User: This site is a long strip of greasy helical side chains, bordered by polar and charged ones, so a binder has to cover the first kind while accommodating the second. The target is bacterial GrpE, and the binder is a 65-residue minibinder.

Target sequence: MKKEKKHVEERKELVEEITIPVETQDIASLLEEKTRLADEYLEHLRRVTAEFKNYKKRQARILVENRQLSNEMLIRELIPVLDNFERAMDKANMSSLESFFEGVSLIKSQLDDILKKQGLTKMQTIGVPFNPVLHEALMHVPSEQYLEDVIVEDIHGGYMLFDKVIKHAQVIVSKGKISEERKVKSEK

Starting binder: PSYLEELKQFLEDAKDVKSKLENLKSQYDPDEYVELIEFLNEMISQMQSFIDMLNEMIAVEEALQ

Here is the predicted structure of the unmutated complex.
């Protein structure tokens, strides 16, 4: 009799341990775990998003740099064409072919516009102070019209691609006026 | 527009310039205007070299798509 009652109590205690209402605790614990996992995933997403933005920025810079190099090579191939147009227009007074010069001028204007869209600009030179960053002085000459160190003549045009000098302007620079002492000596 | 679209527009513009040089050349007798024709042929050749380079760049860019 005691053994049987003791055995029943042990089964009852075991059943009560098994039947402890853990369902509410399990739901709250599961919710807390899912919330913690959600926060962890959100932090991972923030980090991955930041890394991807940094990667995209670096790839964009590399792409721009590669495009600049390729565009410079293309534009350098067209500089001789621009020089040939200028050579032809300098000979205009030696030709009776008005229609030819009109045709050349229109085609040059079109090419100028195309290259300007690509970032090419021709340097302004005559009347501008000499700047060795932009210009190359071929010689210095006396001038009545321009102050010392001002560009008098543009021999070969200079070009910039955006803010980069790709061809220095080749120019003649003023020495200023001839001194009165030198003038008197020369006349003698 | 995309870089590829910009390159293709550059190509069409370059072809148009070359075509206009060819049309101008066609207006003059090559036996009578030897120096003029030589000048135009030089310019046409330079434009063609540029067009060839631009076509190569477009092909590379298309392969990256």
């Amino acid at each position: 009799m005691k053994k049987e009652k003791k055995h029943v109590e042990e089964r009852k205690e075991l059943v009560e341990e098994i039947t402890i209402p853990v369902e509410t605790q399990d739901i709250a614990s599961l919710l807390e775990e899912k919330t913690r996992l959600a926060d962890e995933y959100l932090e991972h997403l923030r980090r991955v998003t930041a890394e991807f933005k940094n990667y995209k920025k670096r790839q964009a810079r590399i792409l721009v740099e590669n495009r600049q190099l390729s565009n410079e090579m293309l534009i350098r191939e067209l500089i001789p064409v621009l020089d040939n147009f200028e050579r032809a227009m300098d000979k205009a007074n030696m030709s009776s072919l008005e229609s030819f010069f009109e045709g050349v001028s229109l085609i040059k204007s079109q090419l100028d516009d195309i290259l300007k869209k690509q970032g090419l600009t021709k340097m302004q030179t005559i009347g501008v102070p000499f700047n060795p960053v932009l210009h190359e002085a071929l010689m210095h000459v006396p001038s009545e019209q321009y102050l010392e160190d001002v560009i008098v003549e543009d021999i070969h045009g200079g070009y910039m691609l955006f803010d980069k000098v790709i061809k220095h302007a080749q120019v003649i620079v003023s020495k200023g006026k001839i001194s009165e002492e030198r003038k008197v000596k020369s006349e003698k | 527009p995309s870089y590829l679209e910009e390159l293709k527009q550059f190509l069409e513009d370059a072809k148009d310039v070359k075509s206009k040089l060819e049309n101008l050349k066609s207006q003059y007798d090559p036996d009578e205007y030897v120096e003029l024709i030589e000048f135009l042929n030089e310019m046409i050749s330079q434009m063609q070299s540029f067009i060839d380079m631009l076509n190569e760049m477009i092909a590379v860019e298309e392969a990256l798509q």

How do they fit together?

Model: Every structure and outcome here is computed, and none is measured. The binder's first helix runs past target R67, I114, Q110 and I107, its loop meets target L97 and F100, and its second helix returns along target F85, V81, L78 and L74. Each mutant is made from, and compared with, the incumbent, meaning the best binder so far.

User: What happens with F to L at position 10 and V to L at position 17 of the binder?

Model: Predicted affinity falls. In the first helix, binder F10 rests against target I114 and Q118, and binder V17 against target Q110. Leucine keeps both greasy but shrinks one and enlarges the other, so shape may matter. The mutant has no dependable pose to confirm this.

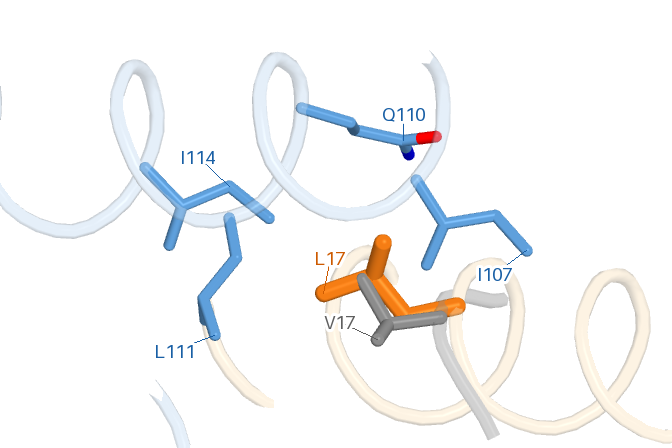
V to L at position 17 is shown with the old side chain gray, the new one orange, and target I107, Q110, L111 and I114 blue. Throughout, dashed lines are the polar contacts of just the one model drawn; only those that persist from model to model count as bonds in the text.

User: And Y to D at position 3 with M to R at position 43?

Model: This mutant is predicted to bind far worse. Binder Y3 lies against target R67, and binder M43, in the second helix, against target F85. The new contacts are uncertain. Burying arginine's charge beside a phenylalanine could be costly, though either mutation may be responsible.

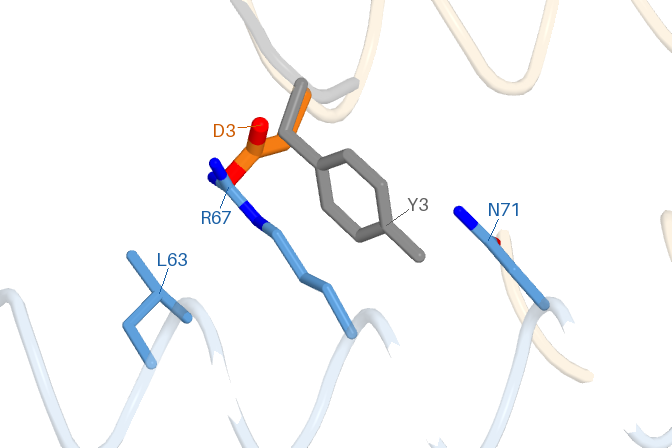
Y to D at position 3 is overlaid on the incumbent's pose near target L63, R67 and N71.

User: What about Y to T at position 28 with M to F at position 43?

Model: Predicted affinity decreases. Binder Y28, in the loop, touches target F100 and hydrogen bonds to its backbone. Threonine is probably too short to do both, while phenylalanine is less adaptable than methionine beside target F85. Without a reliable pose, both ideas remain inferences.

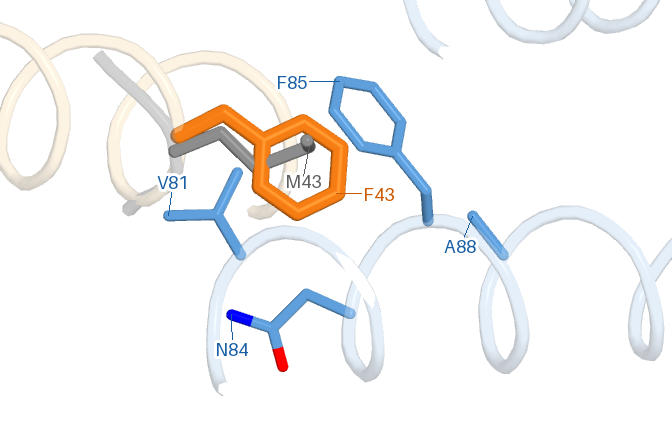
M to F at position 43 appears with target V81, N84, F85 and A88.

User: How about V to T at position 17 with F to Y at position 50?

Model: The pair is predicted to be very damaging. Each adds a hydroxyl to a nonpolar side chain, and binder F50, in the second helix, sits against target L74 and L78. Those leucine side chains offer no hydrogen bond, which may contribute, but the mutant's placement is unresolved.

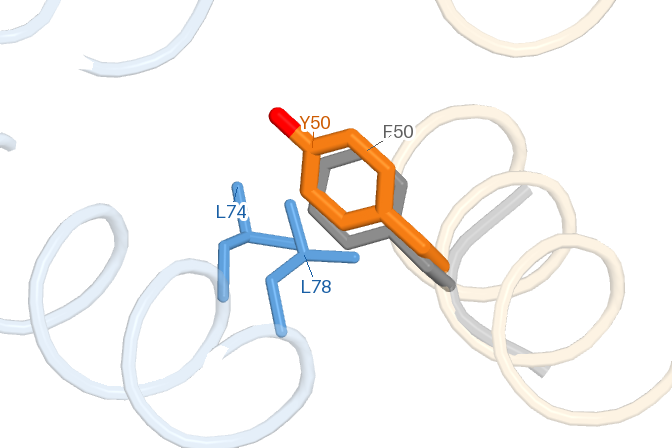
F to Y at position 50 is overlaid on the incumbent's pose beside target L74 and L78.

User: And Q to I at position 27 with Y to F at position 33?

Model: Predicted affinity falls sharply. Binder Q27 has no lasting target contact, and binder Y33 leans on target L97 from the loop, as phenylalanine seemingly could too. No trustworthy pose emerges, and the old contacts do not explain the loss.

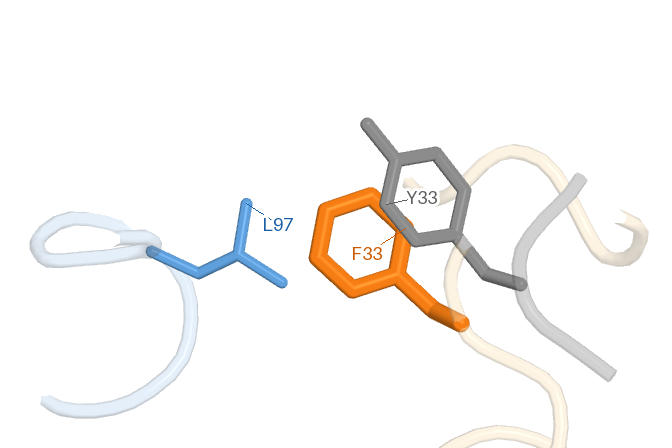
Y to F at position 33 is overlaid on the incumbent's pose beside target L97.

User: What does D to K at position 16 do?

Model: It is predicted to impair binding. Binder D16 hydrogen bonds to target Q110 from the first helix. Lysine is longer and reverses the charge, either of which may suit this spot poorly, although its own contacts are uncertain.

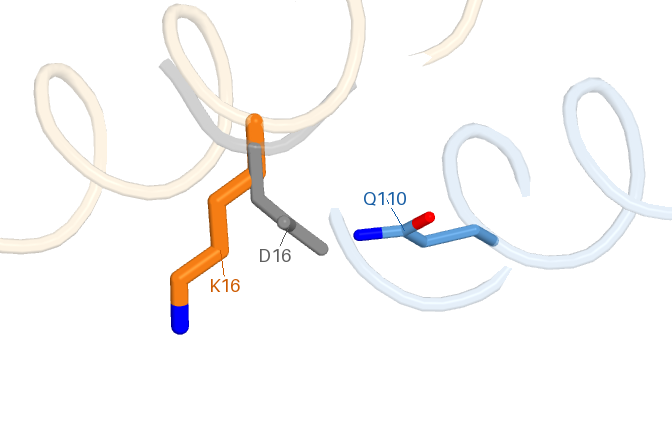
D to K at position 16 appears beside target Q110.

User: What about L to N at position 24 with E to N at position 42?

Model: Predicted affinity decreases greatly. Binder L24 nestles among target F100, G103, V104 and I107, whereas binder E42 only grazes target N84. A polar amide in that greasy hollow is the likelier cause, but the mutations are not separated and the mutant cannot be placed reliably.

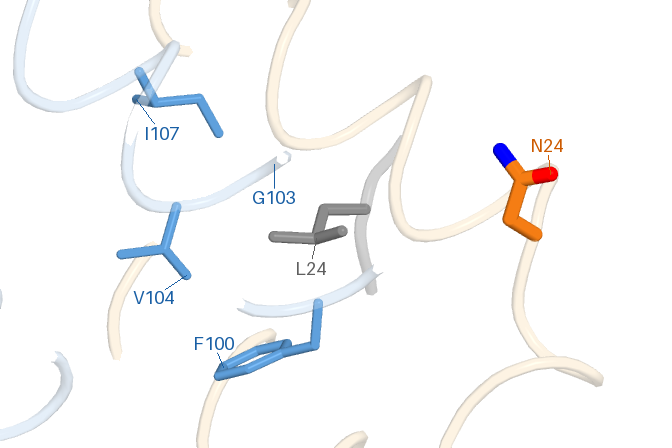
L to N at position 24 is overlaid on the incumbent's pose among target F100, G103, V104 and I107.

User: And K to M at position 20?

Model: Predicted affinity is about unchanged, so the starting design remains the incumbent. Like lysine, methionine lies against target I107 and Q110, but the hydrogen bonds to Q110 from binder positions 20 and 16 both disappear. Those bonds seem dispensable, suggesting that lysine at position 16 does more than break one.

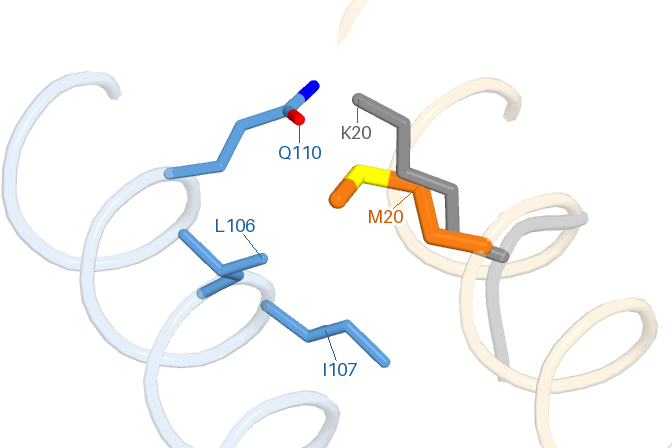
K to M at position 20 appears with target L106, I107 and Q110.

User: How about V to L at position 17 with K to Y at position 20?

Model: The mutant is predicted to bind much worse. Both original side chains touch target Q110, so two bulkier replacements may crowd it, though no clear pose shows this. Leucine at position 17 now features in two losing mutants, neither of which isolates it.

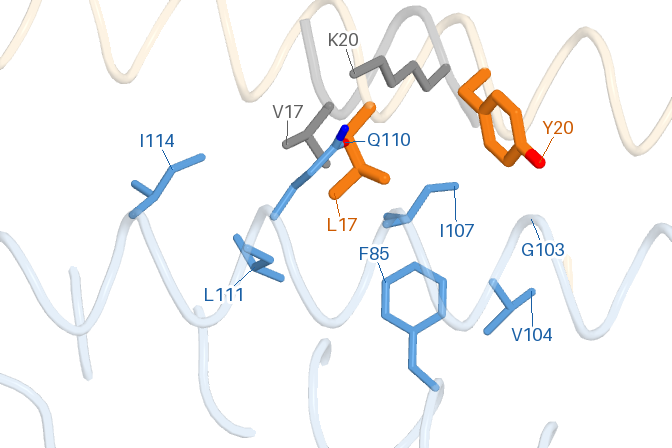
K to Y at position 20 and V to L at position 17 appear with target residues including F85, I107, Q110 and I114.

User: What happens with D to S at position 13?

Model: Predicted affinity falls steeply. Binder D13, in the first helix, touches target I114, and serine's contacts are unresolved. That contact hardly explains so large an effect; altered charge or helix stability might be involved.

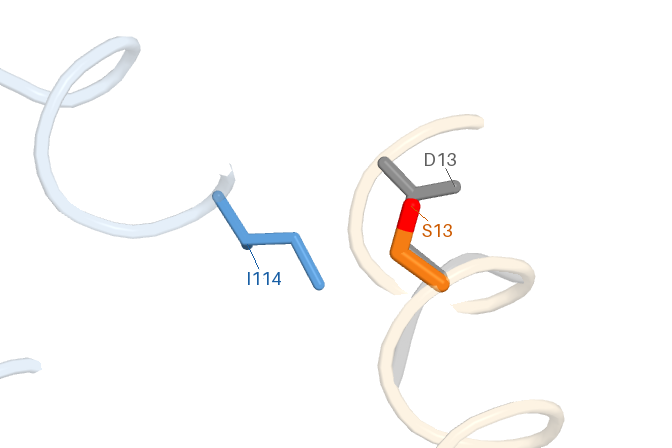
D to S at position 13 is overlaid on the incumbent's pose beside target I114.

User: And L to Y at position 36?

Model: Predicted affinity rises, and this mutant becomes the incumbent. Binder L36, early in the second helix, touches target L97 and F100. Tyrosine keeps both, reaches target F101 and hydrogen bonds to target S95. A ring with a polar tip plausibly suits this border between greasy and polar surface. Elsewhere, binder Y28 gains a hydrogen bond to target S99, and binder F39 meets target V104.

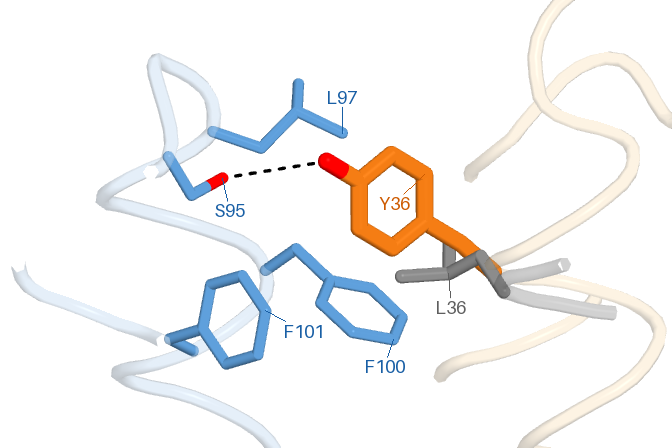
L to Y at position 36 appears with target S95, L97, F100 and F101.

User: What does Y to H at position 3 do?

Model: It is predicted to be tolerated, with no real change, and is not carried forward. In the incumbent, binder Y3 lies against target R67 and hydrogen bonds to target N71. Histidine merely brushes target S70 and N71, so the tyrosine's contacts appear to contribute little.

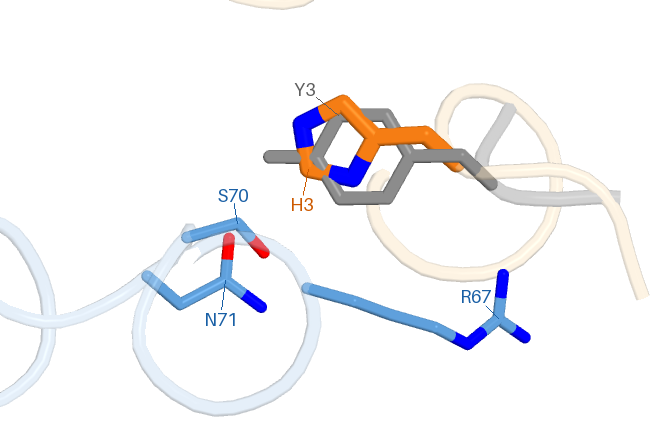
Y to H at position 3 appears with target R67, S70 and N71.

User: What about K to H at position 20 with F to I at position 39?

Model: Predicted affinity increases greatly, and both mutations join the incumbent. Binder H20 keeps the contact with target I107 and the hydrogen bond to target Q110. Binder F39 touches target N84, A88 and V104, whereas isoleucine sits against target R87 and A88.

Target K91 gains a salt bridge with binder E35 and a backbone hydrogen bond from binder Y36, though some packing is lost, including binder Y36 against target F101. The smaller isoleucine may let the second helix settle toward target K91, but neither mutation can take the credit alone.

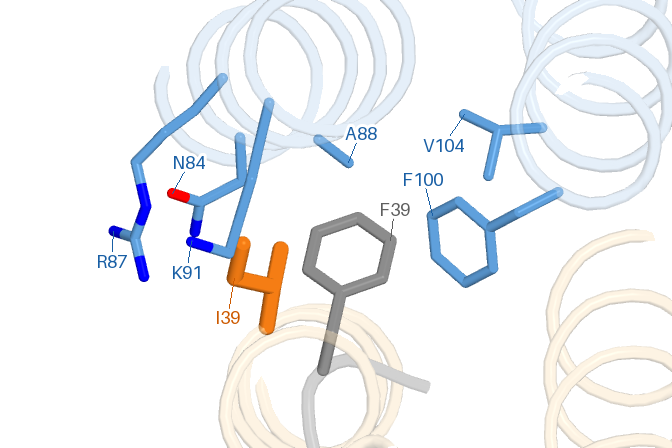
F to I at position 39 appears with target N84, R87, A88, K91, F100 and V104.

User: And Y to L at position 28 with Y to F at position 36?

Model: Together they are predicted to impair binding severely. Binder position 28 loses its hydrogen bonds to target S99 and the F100 backbone, and position 36 loses those to target S95 and the K91 backbone. The binder shifts, with leucine against target L97 and F100, and phenylalanine among target F85, A88, M89, F100 and V104. Even distant binder Y3 moves from target R67 to Q118. One or both tyrosines may help hold the binder in register.

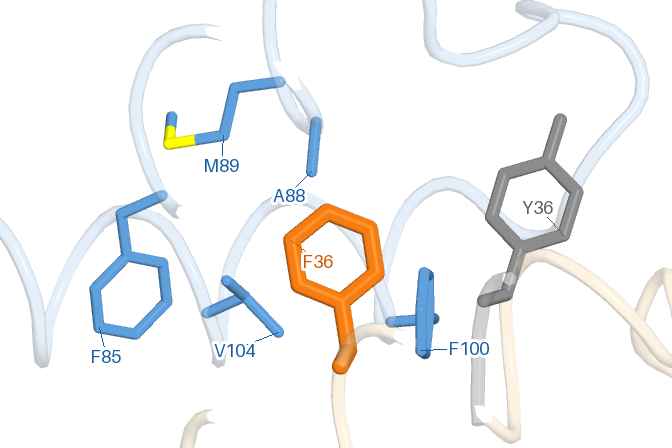
Y to F at position 36 appears with target F85, A88, M89, F100 and V104, with the old binder overlaid on the new pose.

User: How about H to Q at position 20?

Model: Predicted affinity holds steady, and the incumbent keeps histidine. Glutamine likewise touches target I107 and hydrogen bonds to target Q110, so its amide appears to substitute for the polar ring.

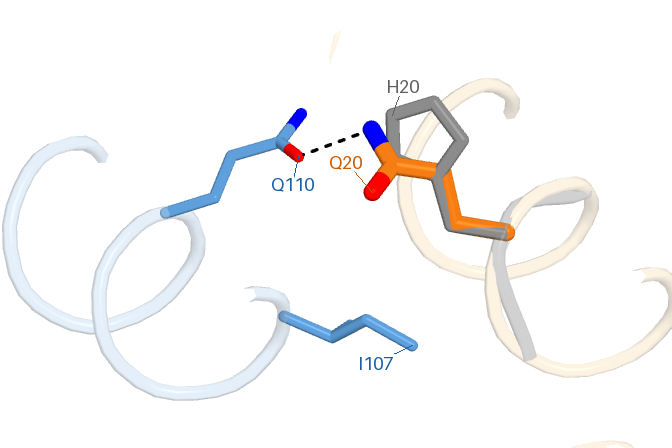
H to Q at position 20 appears with target I107 and Q110.

User: What happens with M to I at position 57 and E to S at position 61?

Model: The mutant is predicted to bind about equally well, so the incumbent stays. At the far end of the second helix, binder position 57 keeps target L74 and trades target S70 for L63. Position 61 exchanges a glancing touch on target R67 for contact with target V64. This end seems to accept alternative packing.

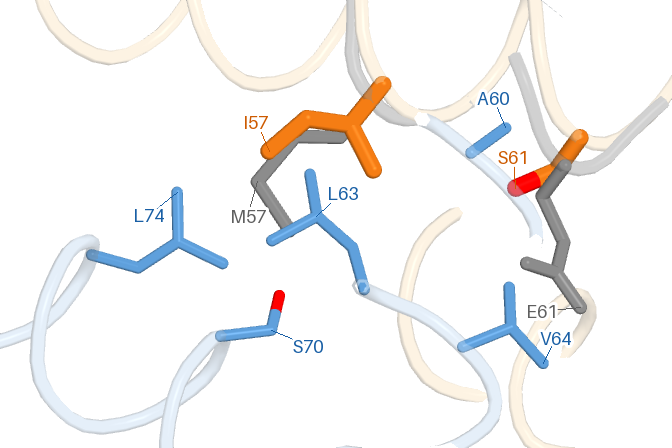
M to I at position 57 and E to S at position 61 appear near target L63, V64, S70 and L74, with the old binder overlaid on the new pose.

User: And Y to L at position 36 with F to A at position 50?

Model: The pair is predicted to improve binding, giving a new incumbent. Binder L36 gives up tyrosine's hydrogen bonds but still touches target K91 and F100. Binder A50 keeps target L78 and releases L74, while binder F10 gains target L74 and I75, and binder Y3 packs against target N71.

Removing the ring at position 50 may make room for the first helix, which would also fit tyrosine's poor showing there. The mutations are not separated, but the hydroxyl at position 36 is evidently unnecessary in this combination.

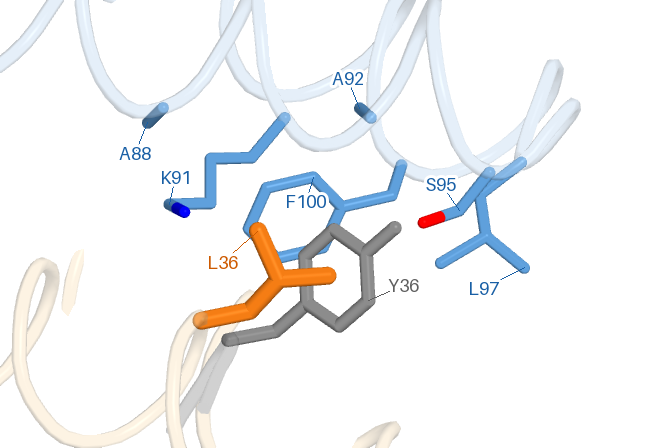
Y to L at position 36 appears with target A88, K91, A92, S95, L97 and F100.

User: Which design is best overall?

Model: This incumbent, which has a confidently modelled interface and is predicted to bind far better than the start. It carries K to H at position 20, F to I at position 39 and F to A at position 50, with position 36 back to leucine.

Final binder: PSYLEELKQFLEDAKDVKSHLENLKSQYDPDEYVELIEILNEMISQMQSAIDMLNEMIAVEEALQ

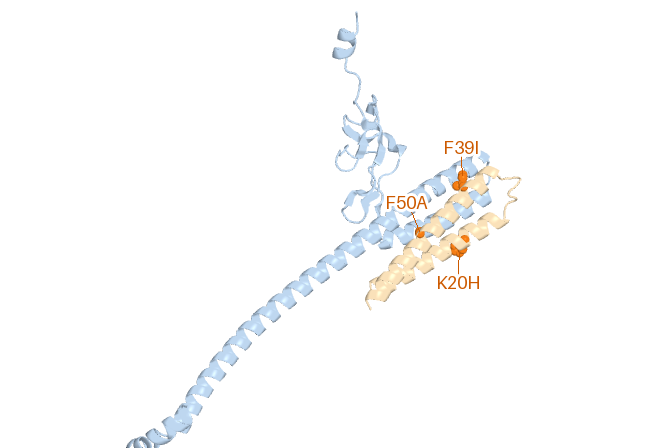
The final complex shows the target pale blue and the binder pale orange, with side chains that differ from the start as orange spheres.

User: What does this target want from a binder?

Model: The predictions favor a continuous nonpolar face of well-matched sizes. Binder F10 covers target L74, I75, L78 and I114, binder L21 and M43 meet target F85, and binder L24 fills the hollow by target F100 and I107. Smaller side chains, isoleucine at 39 and alanine at 50, are favored, each as part of a pair of mutations.

Along the edges, the predictions favor keeping tyrosine at 28 for target S99 and F100, with leucine or tyrosine at 36 depending on context, and histidine or glutamine at 20 for target Q110. In the final model, binder E35, E42 and E61 form salt bridges with target K91, R87 and R67, respectively, though binder positions 3, 57 and 61 allow some variation.

They disfavor replacing the binder's aspartates with serine at 13 or lysine at 16. Less certainly, since the evidence comes from pairs, they also disfavor added polarity at 24, 43 and 50, extra bulk at 17 and 20, and loss of the loop tyrosines at 28 and 33.